# Antibody variants against a HicA family toxin

The target is a bacterial addiction module toxin of the HicA family.

Target sequence: MPRIPGVNHLDAVRALEKVGFRIIRQGKHIIMSDGVRQVALPRHNPIKAFTMGGIVQDAGLTVAEFRQLLSVRCQRHCVADRLVRRLD

Starting antibody Fv, with the heavy chain (HC) and light chain (LC) each numbered sequentially: VH: QVQLVQSGAEVKKPGSSVKVSCKASGGTFRNLATHWVRQAPGQGLEWMGGILLKFGIEDYNQRFKGRVTITADESTSTAYMELSSLRSEDTAVYYCARESLDKRGYGGFAYWGQGTLVTVSS VL: DIVMTQTPLSLSVTPGQPASISCRSSQSLVQLDGNNFLHWYLQKPGQSPQLLIYFVSNRASGVPDRFSGSGSGTDFTLKISRVEAEDVGVYYCMQTVSEPYTFGQGTKLEIK

Structure prediction before any mutation:
């Protein structure tokens, strides 16, 4: 499993929102969906690297793509063309 | 289109258990959460719990204190809710419901079964 | 548990007139992404509940535009601009902020 160390769950939420994921419900986990996939995020920080790698895989992303999405300068318009097709 | 078909009405004695089934068609069963909601006669709606197989998530309303067990069988696309130690106040219509993954129905429970009446009487 | 309180519990409306239903939560429903996790359902007589509005103001598929939702934080409103006979039933708000997910006690809408 790919590893992505040191990710805060709020930063993960913001990164996934850039590719069309939205929180659909909350509780012990944060459940997000892009209309096709679901991911479940823990509510503790930092998210352990192994866990984050699994979330990135469930979201249909590469590690490199997710790292790009974590950048505060990367808005929706800065993502690769294949990820733009996932937005409505 | 997602359709949810539930098992038929049941009459049970106090102290016994009931297991209600909810067969789903349409969509991917493993990736959609199934929730159970009940409604006592003349009363409102009460969430009992839910299951999401993909992530191994089972959530329960603590009001039932371990009397509820929610399971699912991916091979038959069927979710189950078992309520044990039945009491007369457990008389209700039991609904299964599912979330939607399409963009128009992200939130809330978009699909509902027809309901299963469970009557607990001595 | 988050308590959801609806007012009124019963509403009798002349056809063609507006209706308004209030839902108040014991805790703020604004969450991590800025959304309010509040949904509305209609249960018509003898039927299963059906989703009307999700995330405060988004109409579910097939719901007429005479239904609208608004509010934030702890105060939410469902409005029907012109009530029709098919709108009779019981309206419920629900939160999905934290388990247990909870519903309001319901508002029964009748035609007079």
């Amino acid at each position: 499993m790919p590893r992505i160390p040191g990710v805060n769950h709020l930063d993960a939420v913001r990164a996934l929102e850039k590719v069309g994921f939205r929180i659909i419900r909350q509780g012990k986990h944060i459940i997000m969906s892009d209309g096709v996939r679901q991911v479940a995020l823990p509510r503790h920080n930092p998210i352990k690297a192994f866990t984050m790698g699994g979330i990135v895989q469930d979201a249909g992303l590469t590690v490199a793509e997710f790292r790009q999405l974590l950048s505060v300068r990367c808005q929706r318009h800065c993502v690769a063309d294949r990820l733009v097709r996932r937005l409505d | 289109q997602v359709q949810l078909v539930q098992s038929g009405a049941e009459v049970k004695k106090p102290g016994s258990s009931v297991k209600v089934s909810c067969k789903a068609s349409g969509g991917t069963f493993r990736n959609l959460a199934t929730h159970w909601v009940r409604q006592a006669p003349g009363q409102g709606l009460e969430w009992m719990g839910g299951i999401l197989l993909k992530f191994g998530i089972e959530d329960y309303n603590q009001r039932f204190k371990g009397r509820v067990t929610i399971t699912a069988d991916e091979s038959t696309s069927t979710a189950y809710m078992e309520l044990s130690s039945l009491r007369s106040e457990d008389t209700a219509v039991y609904y299964c419901a599912r979330e939607s993954l399409d963009k128009r129905g992200y939130g809330g429970f978009a699909y509902w079964g027809q309901g299963t009446l469970v009557t607990v009487s001595s | 548990d988050i308590v959801m309180t609806q007012t009124p519990l019963s509403l009798s409306v002349t056809p063609g007139q507006p209706a308004s239903i209030s839902c108040r939560s014991s805790q703020s429903l604004v969450q991590l992404d800025g959304n309010n996790f509040l949904h509305w359902y209609l249960q018509k007589p003898g039927q299963s509940p059906q989703l009307l509005i999700y995330f405060v103001s988004n109409r579910a598929s097939g719901v007429p535009d005479r239904f609208s939702g608004s509010g934030s934080g702890t105060d939410f409103t469902l409005k029907i601009s012109r009530v029709e006979a098919e709108d009779v039933g019981v309206y419920y708000c629900m939160q999905t902020v934290s388990e247990p997910y909870t519903f309001g006690q319901g508002t029964k809408l009748e035609i007079k």

Every structure and outcome described here comes from computation, and none has been measured in an experiment.

## The HC loops beside target Q38

HC L101 sits in CDR3, loosely touching target S33, G35, V36 and Q38. What does HC L101I do?

Result: The mutant ranks about level with the starting design, which remains the current lead. Isoleucine rests more firmly against target S33, G35 and Q38, but the closer fit brings no clear advantage.

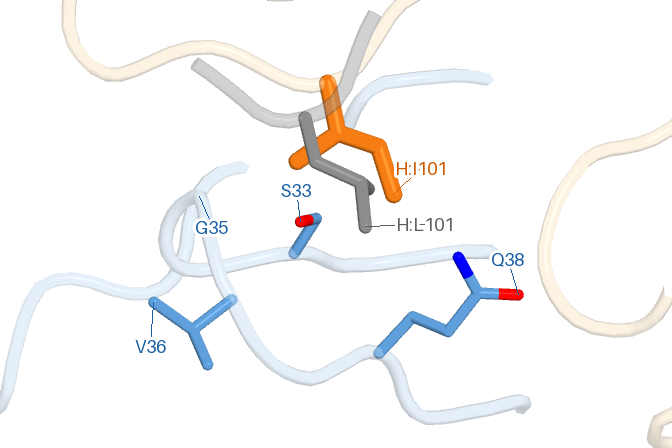
HC L101I, with the old side chain in gray, the new one in orange, and target S33, G35, V36 and Q38 in blue. Only one of the repeated predictions is pictured each time, with dashes for its possible hydrogen bonds; the text counts only contacts that most of the models share.

HC N31, in CDR1, only grazes target Q38. How does HC N31T fare?

Result: The change is computed to be neutral and is not kept. Threonine also just grazes Q38, which suggests that either small polar residue serves here. Elsewhere, LC Y101 gains contact with target Q26, and LC L32 loses target I30.

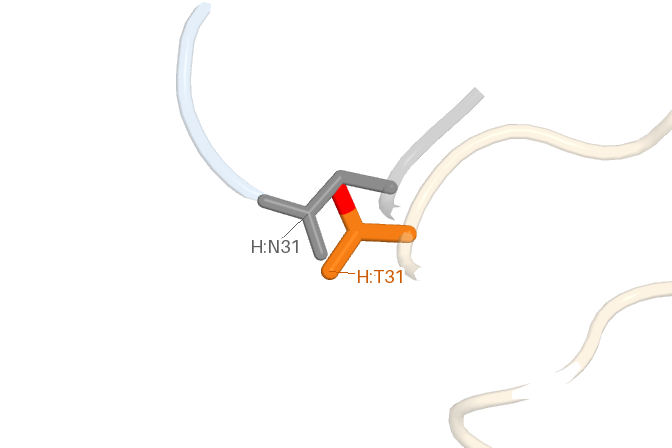
HC N31T, with no target residue near enough to be drawn.

## Around target I24 and R25

LC T96, in CDR3, shares a backbone-to-backbone hydrogen bond with target Q26. What follows from LC T96K?

Result: This mutant ranks better and becomes the current lead. Lysine hydrogen-bonds to the backbone of target I24, although it brings a positive charge close to target R25. HC D59 gains a salt bridge to that arginine, and HC F55 reaches target I31. These additions may outweigh both the repulsion and the lost contacts: HC E99 fits less closely against R25, and LC E99 lets go of target G27 and K28.

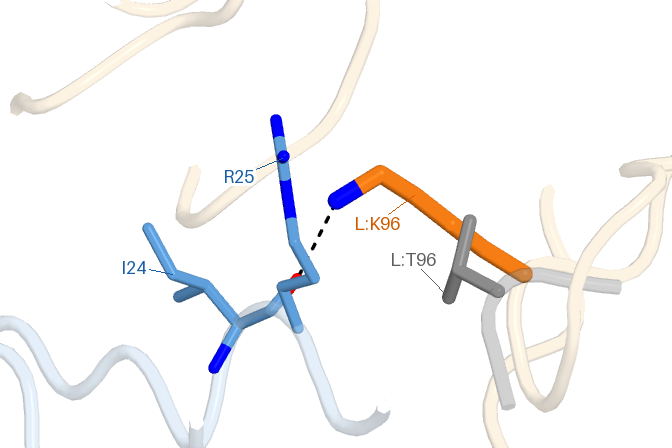
LC T96K beside target I24 and R25.

With LC K96 in place, HC L101 lies against target Q38. What does HC L101I do in this setting?

Result: The change is computed to be favorable and is carried forward. Isoleucine keeps the Q38 contact, adds target I24 and makes a backbone hydrogen bond to target S33. Its branching near the backbone may help set the loop's shape. The same change is neutral in the starting design, so its value appears to depend on LC K96.

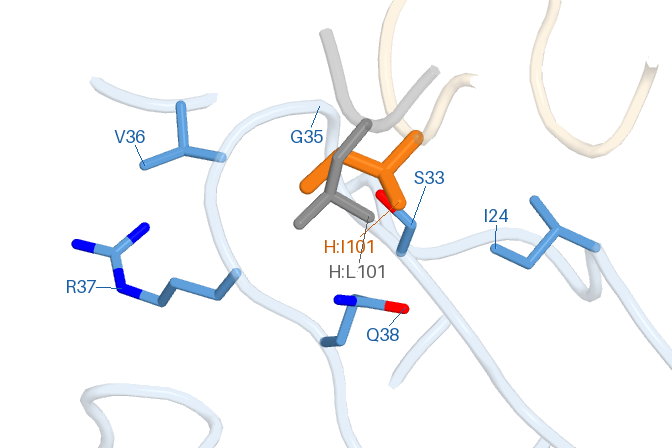
HC L101I among target I24, S33, G35, V36, R37 and Q38.

HC E99, in CDR3, forms a salt bridge with target R25. How does the aromatic replacement HC E99F compare?

Result: It ranks far worse than the current lead. No reliable arrangement of the complex emerges, so the new contacts are unknown. Phenylalanine cannot form a salt bridge, and the missing negative charge, perhaps along with the added bulk, is a likely cause.

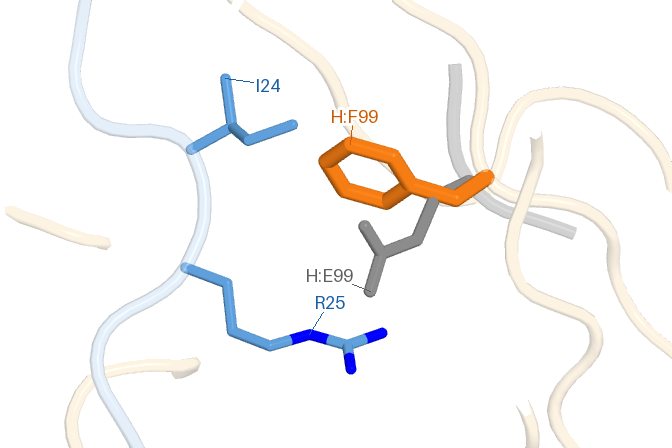
HC E99F with target I24 and R25.

LC F37, in CDR1, lies along target I23, I24 and R25. What happens with LC F37L?

Result: The mutant ranks better and takes over as the current lead. Leucine touches the same residues, while HC H35 and HC E99 close in on target R25 and LC D33 hydrogen-bonds to the backbone of target I23. Contact is lost between HC K54 and target Q38, HC F55 and target I31, and LC Q31 and target I23. A smaller hydrophobic side chain may let its neighbors settle around this strand.

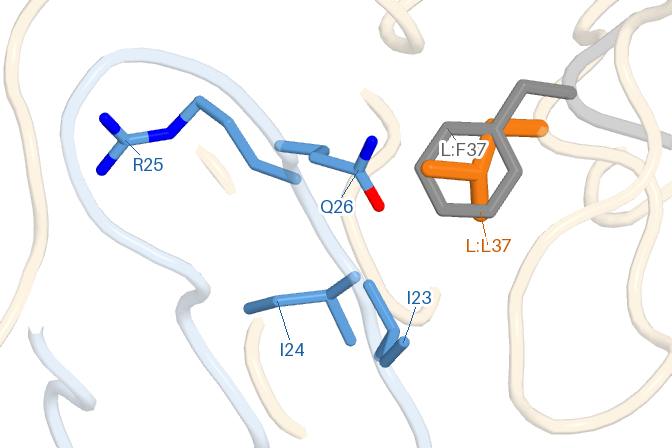
LC F37L alongside target I23, I24, R25 and Q26.

## The CDR3 loops from target I24 to K28

HC G107, in CDR3, has no side chain and only brushes target I24. What is the effect of HC G107L?

Result: The change is computed to be strongly unfavorable. Leucine finds no lasting partner on the target. HC F55 regains target I31, but HC H35 and HC E99 lose their close fit to target R25, and HC I101 loses its bond to target S33. The side chain probably distorts the loop.

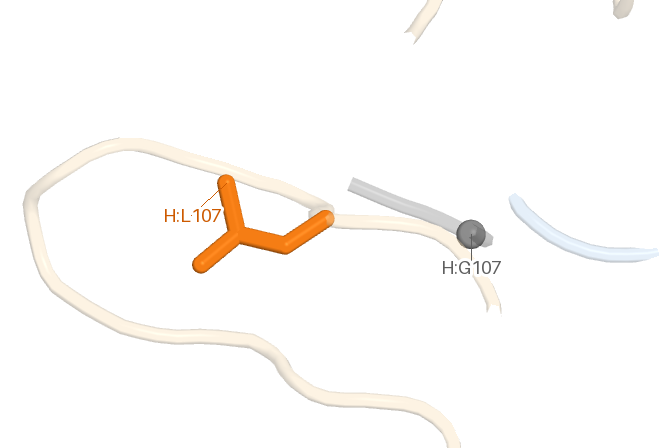
HC G107L, with the old binder overlaid on the new pose and no target residue close enough to draw.

And if HC G107F puts a ring where that glycine skims target I24?

Result: This mutant also ranks far worse. Phenylalanine does meet target R22 and I24, but the bond from HC I101 to target S33 disappears, as do the contacts of HC D102 with target G35 and HC Y106 with target I24. A local gain seems to come at the expense of the rest of the loop.

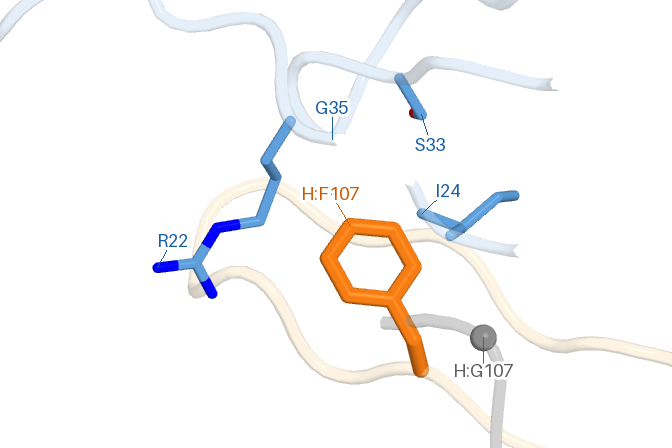
HC G107F with target R22, I24, S33 and G35.

How does HC G107D fare, placing a short acidic side chain at the same spot by target I24?

Result: It too is computed to be strongly unfavorable. Aspartate touches I24, yet HC I101, D102 and Y106 lose the same interactions as with phenylalanine. Even a modest side chain appears to disturb this loop.

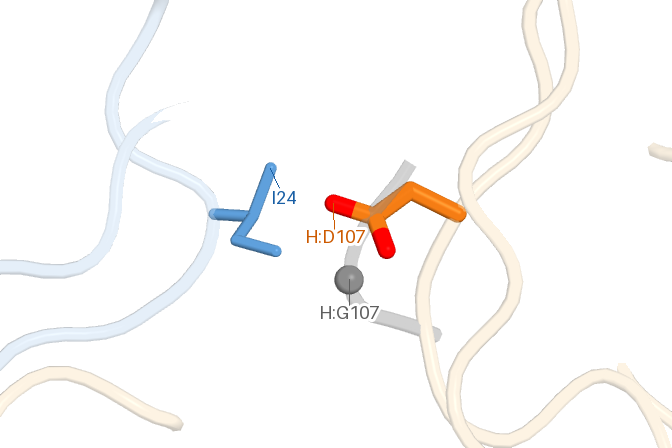
HC G107D next to target I24.

LC E99, in CDR3, rests against G27 in a target loop. What does the charge reversal LC E99R do?

Result: The mutant ranks far worse than the current lead. Arginine touches both target G27 and K28, so lost contact does not explain the drop. Repulsion from the positively charged K28 is a plausible reason.

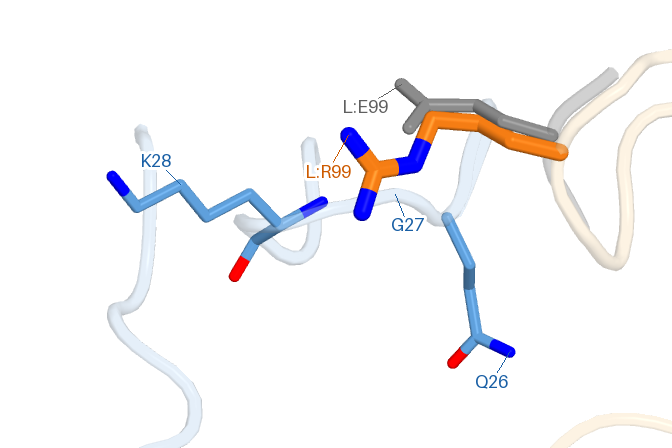
LC E99R near target Q26, G27 and K28.

Proline restricts the backbone, whereas glycine leaves it free. What comes of HC G107P, at the glancing contact with target I24?

Result: The change is computed to be strongly unfavorable. Proline meets I24 and LC CDR1 gains some contacts, but HC I101, D102 and Y106 suffer the same losses as with aspartate. Such varied replacements suggest that the loop needs glycine's small size, its backbone freedom, or both.

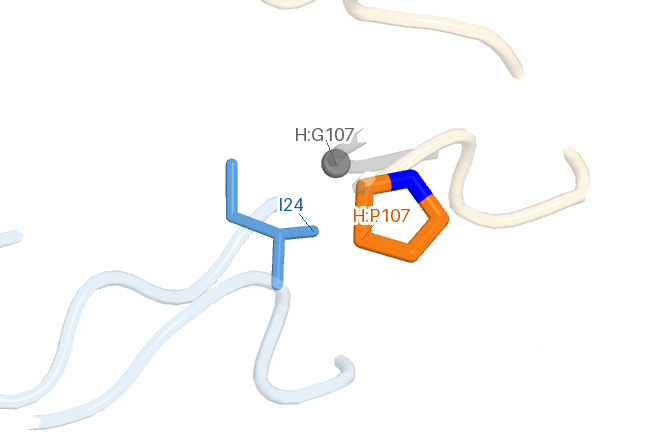
HC G107P beside target I24.

## LC CDR1 and CDR2

LC Q31, in CDR1, lies against target Q26 and hydrogen-bonds to it. What happens when LC Q31G removes the side chain?

Result: The mutant ranks better and becomes the current lead. Glycine hardly reaches Q26, but LC L32 now makes a backbone hydrogen bond to that residue, and LC L37 trades target R25 for it. HC E99 gains target I24 as HC Y106 loses it. Glycine may give the loop the room or flexibility to engage Q26 through its backbone.

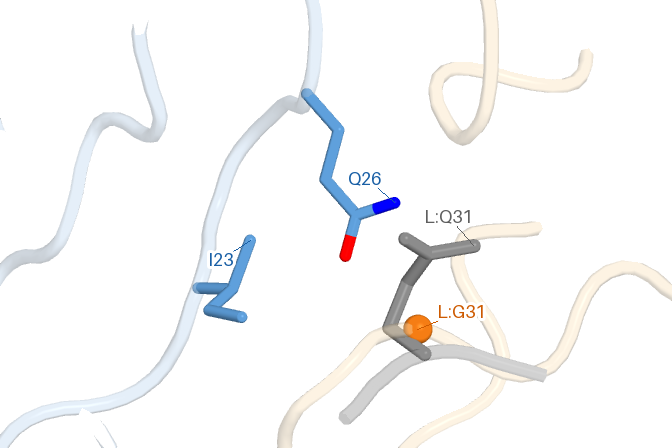
LC Q31G with target I23 and Q26.

LC F55, in CDR2, makes a hydrophobic contact with target I24. How does LC F55D compare?

Result: The ranking is essentially unchanged, and phenylalanine stays. Aspartate gives up I24 for a salt bridge to target R22, while HC Y106 regains I24 and loses target D34. The gains and losses seem to cancel.

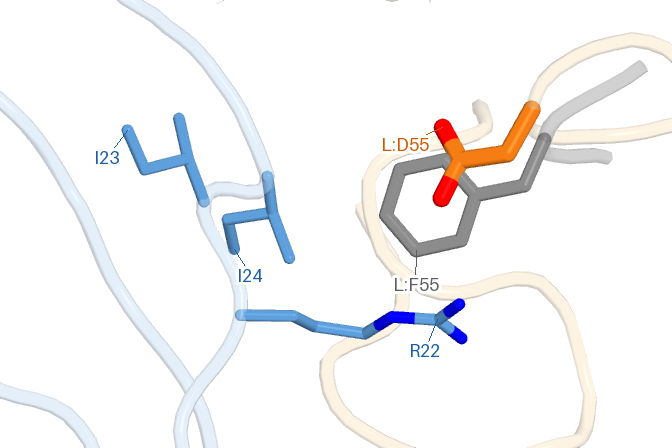
LC F55D near target R22, I23 and I24.

LC L32 touches target L10, Q26 and I30, besides making its backbone bond to Q26. What does LC L32Y bring?

Result: The change is computed to be neutral, so the current lead keeps leucine. Tyrosine preserves those interactions and also reaches target R43, forming a hydrogen bond. That bond may be worth little more than the bonds to water it would replace.

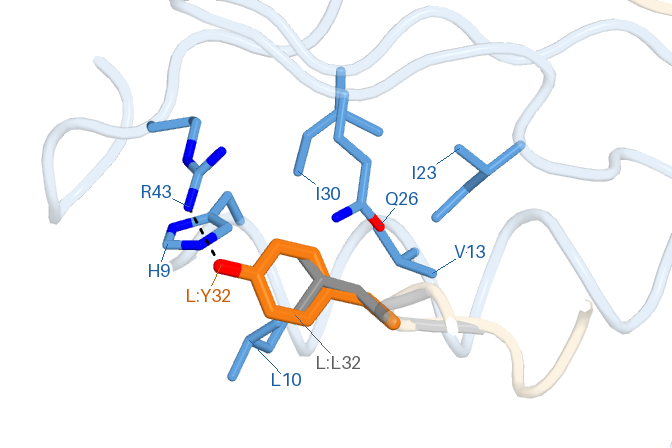
LC L32Y among target H9, L10, V13, I23, Q26, I30 and R43.

## HC CDR3 beside target S33

HC I101 contacts target Q38 and makes a backbone hydrogen bond to target S33. How does the polar replacement HC I101Q fare?

Result: It ranks far worse. Glutamine holds no consistent contact with the target, HC E99 loses target I24 and its salt bridge to target R25, and HC H35 also loses R25. New hydrogen bonds from LC E99 and LC Y101 apparently cannot compensate. A branched hydrophobic residue here probably helps seat the whole loop.

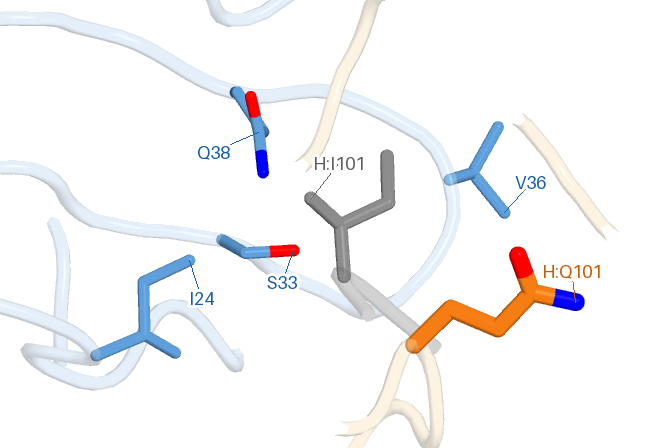
HC I101Q with target I24, S33, V36 and Q38.

HC G107 still only brushes target I24. What does HC G107P do now that the current lead carries LC G31?

Result: Again it is computed to be strongly unfavorable. Proline makes no stable target contact, HC E99 loses target I24, and HC I101 loses its bond to target S33. That bond vanishes with every replacement tried at HC G107, which points to an altered loop shape.

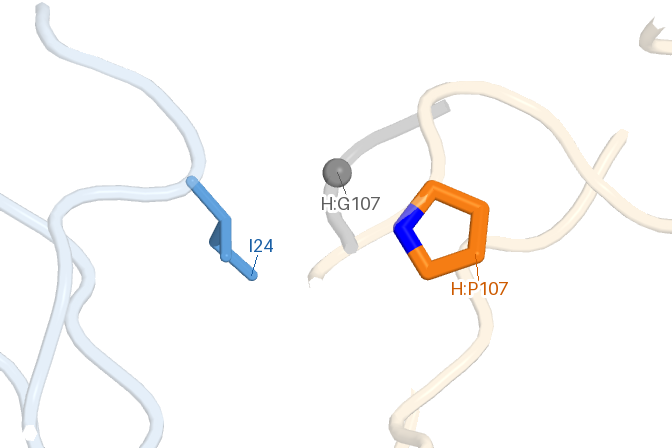
HC G107P shown with target I24.

## The whole interface

The best design combines HC L101I with LC Q31G, F37L and T96K. It ranks far better than the start, and its interface is predicted with confidence.

Final sequence: VH: QVQLVQSGAEVKKPGSSVKVSCKASGGTFRNLATHWVRQAPGQGLEWMGGILLKFGIEDYNQRFKGRVTITADESTSTAYMELSSLRSEDTAVYYCARESIDKRGYGGFAYWGQGTLVTVSS VL: DIVMTQTPLSLSVTPGQPASISCRSSQSLVGLDGNNLLHWYLQKPGQSPQLLIYFVSNRASGVPDRFSGSGSGTDFTLKISRVEAEDVGVYYCMQKVSEPYTFGQGTKLEIK

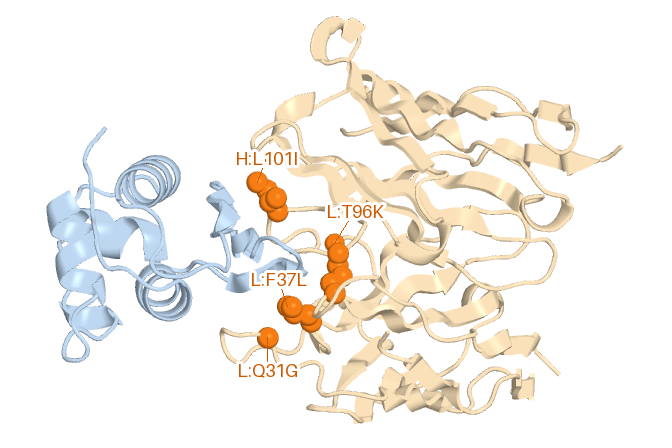
The final complex, with the target in pale blue, the binder in pale orange, and side chains that differ from the start as orange spheres.

The predictions favor a binder built around the target strand from I23 to Q26. Target R25 takes acidic partners at HC D59 and E99, with the rings of HC H35 and LC Y101 alongside. Target Q26 takes hydrogen bonds from the LC backbone at L32, K96 and V97. In this region, the preferred LC residues are glycine at 31, leucine at 37 and, despite the nearby arginine, lysine at 96.

Around target Q38, the predictions favor hydrophobic contact from HC F55 and HC I101, with glycine at HC 107 apparently preserving the loop's bond to target S33. LC 32 and LC 55 are more tolerant, accepting tyrosine and aspartate respectively without clear gain. The changes to avoid are a side chain at HC 107, phenylalanine in place of the acid at HC 99, polar glutamine at HC 101, and arginine at LC 99 beside target K28.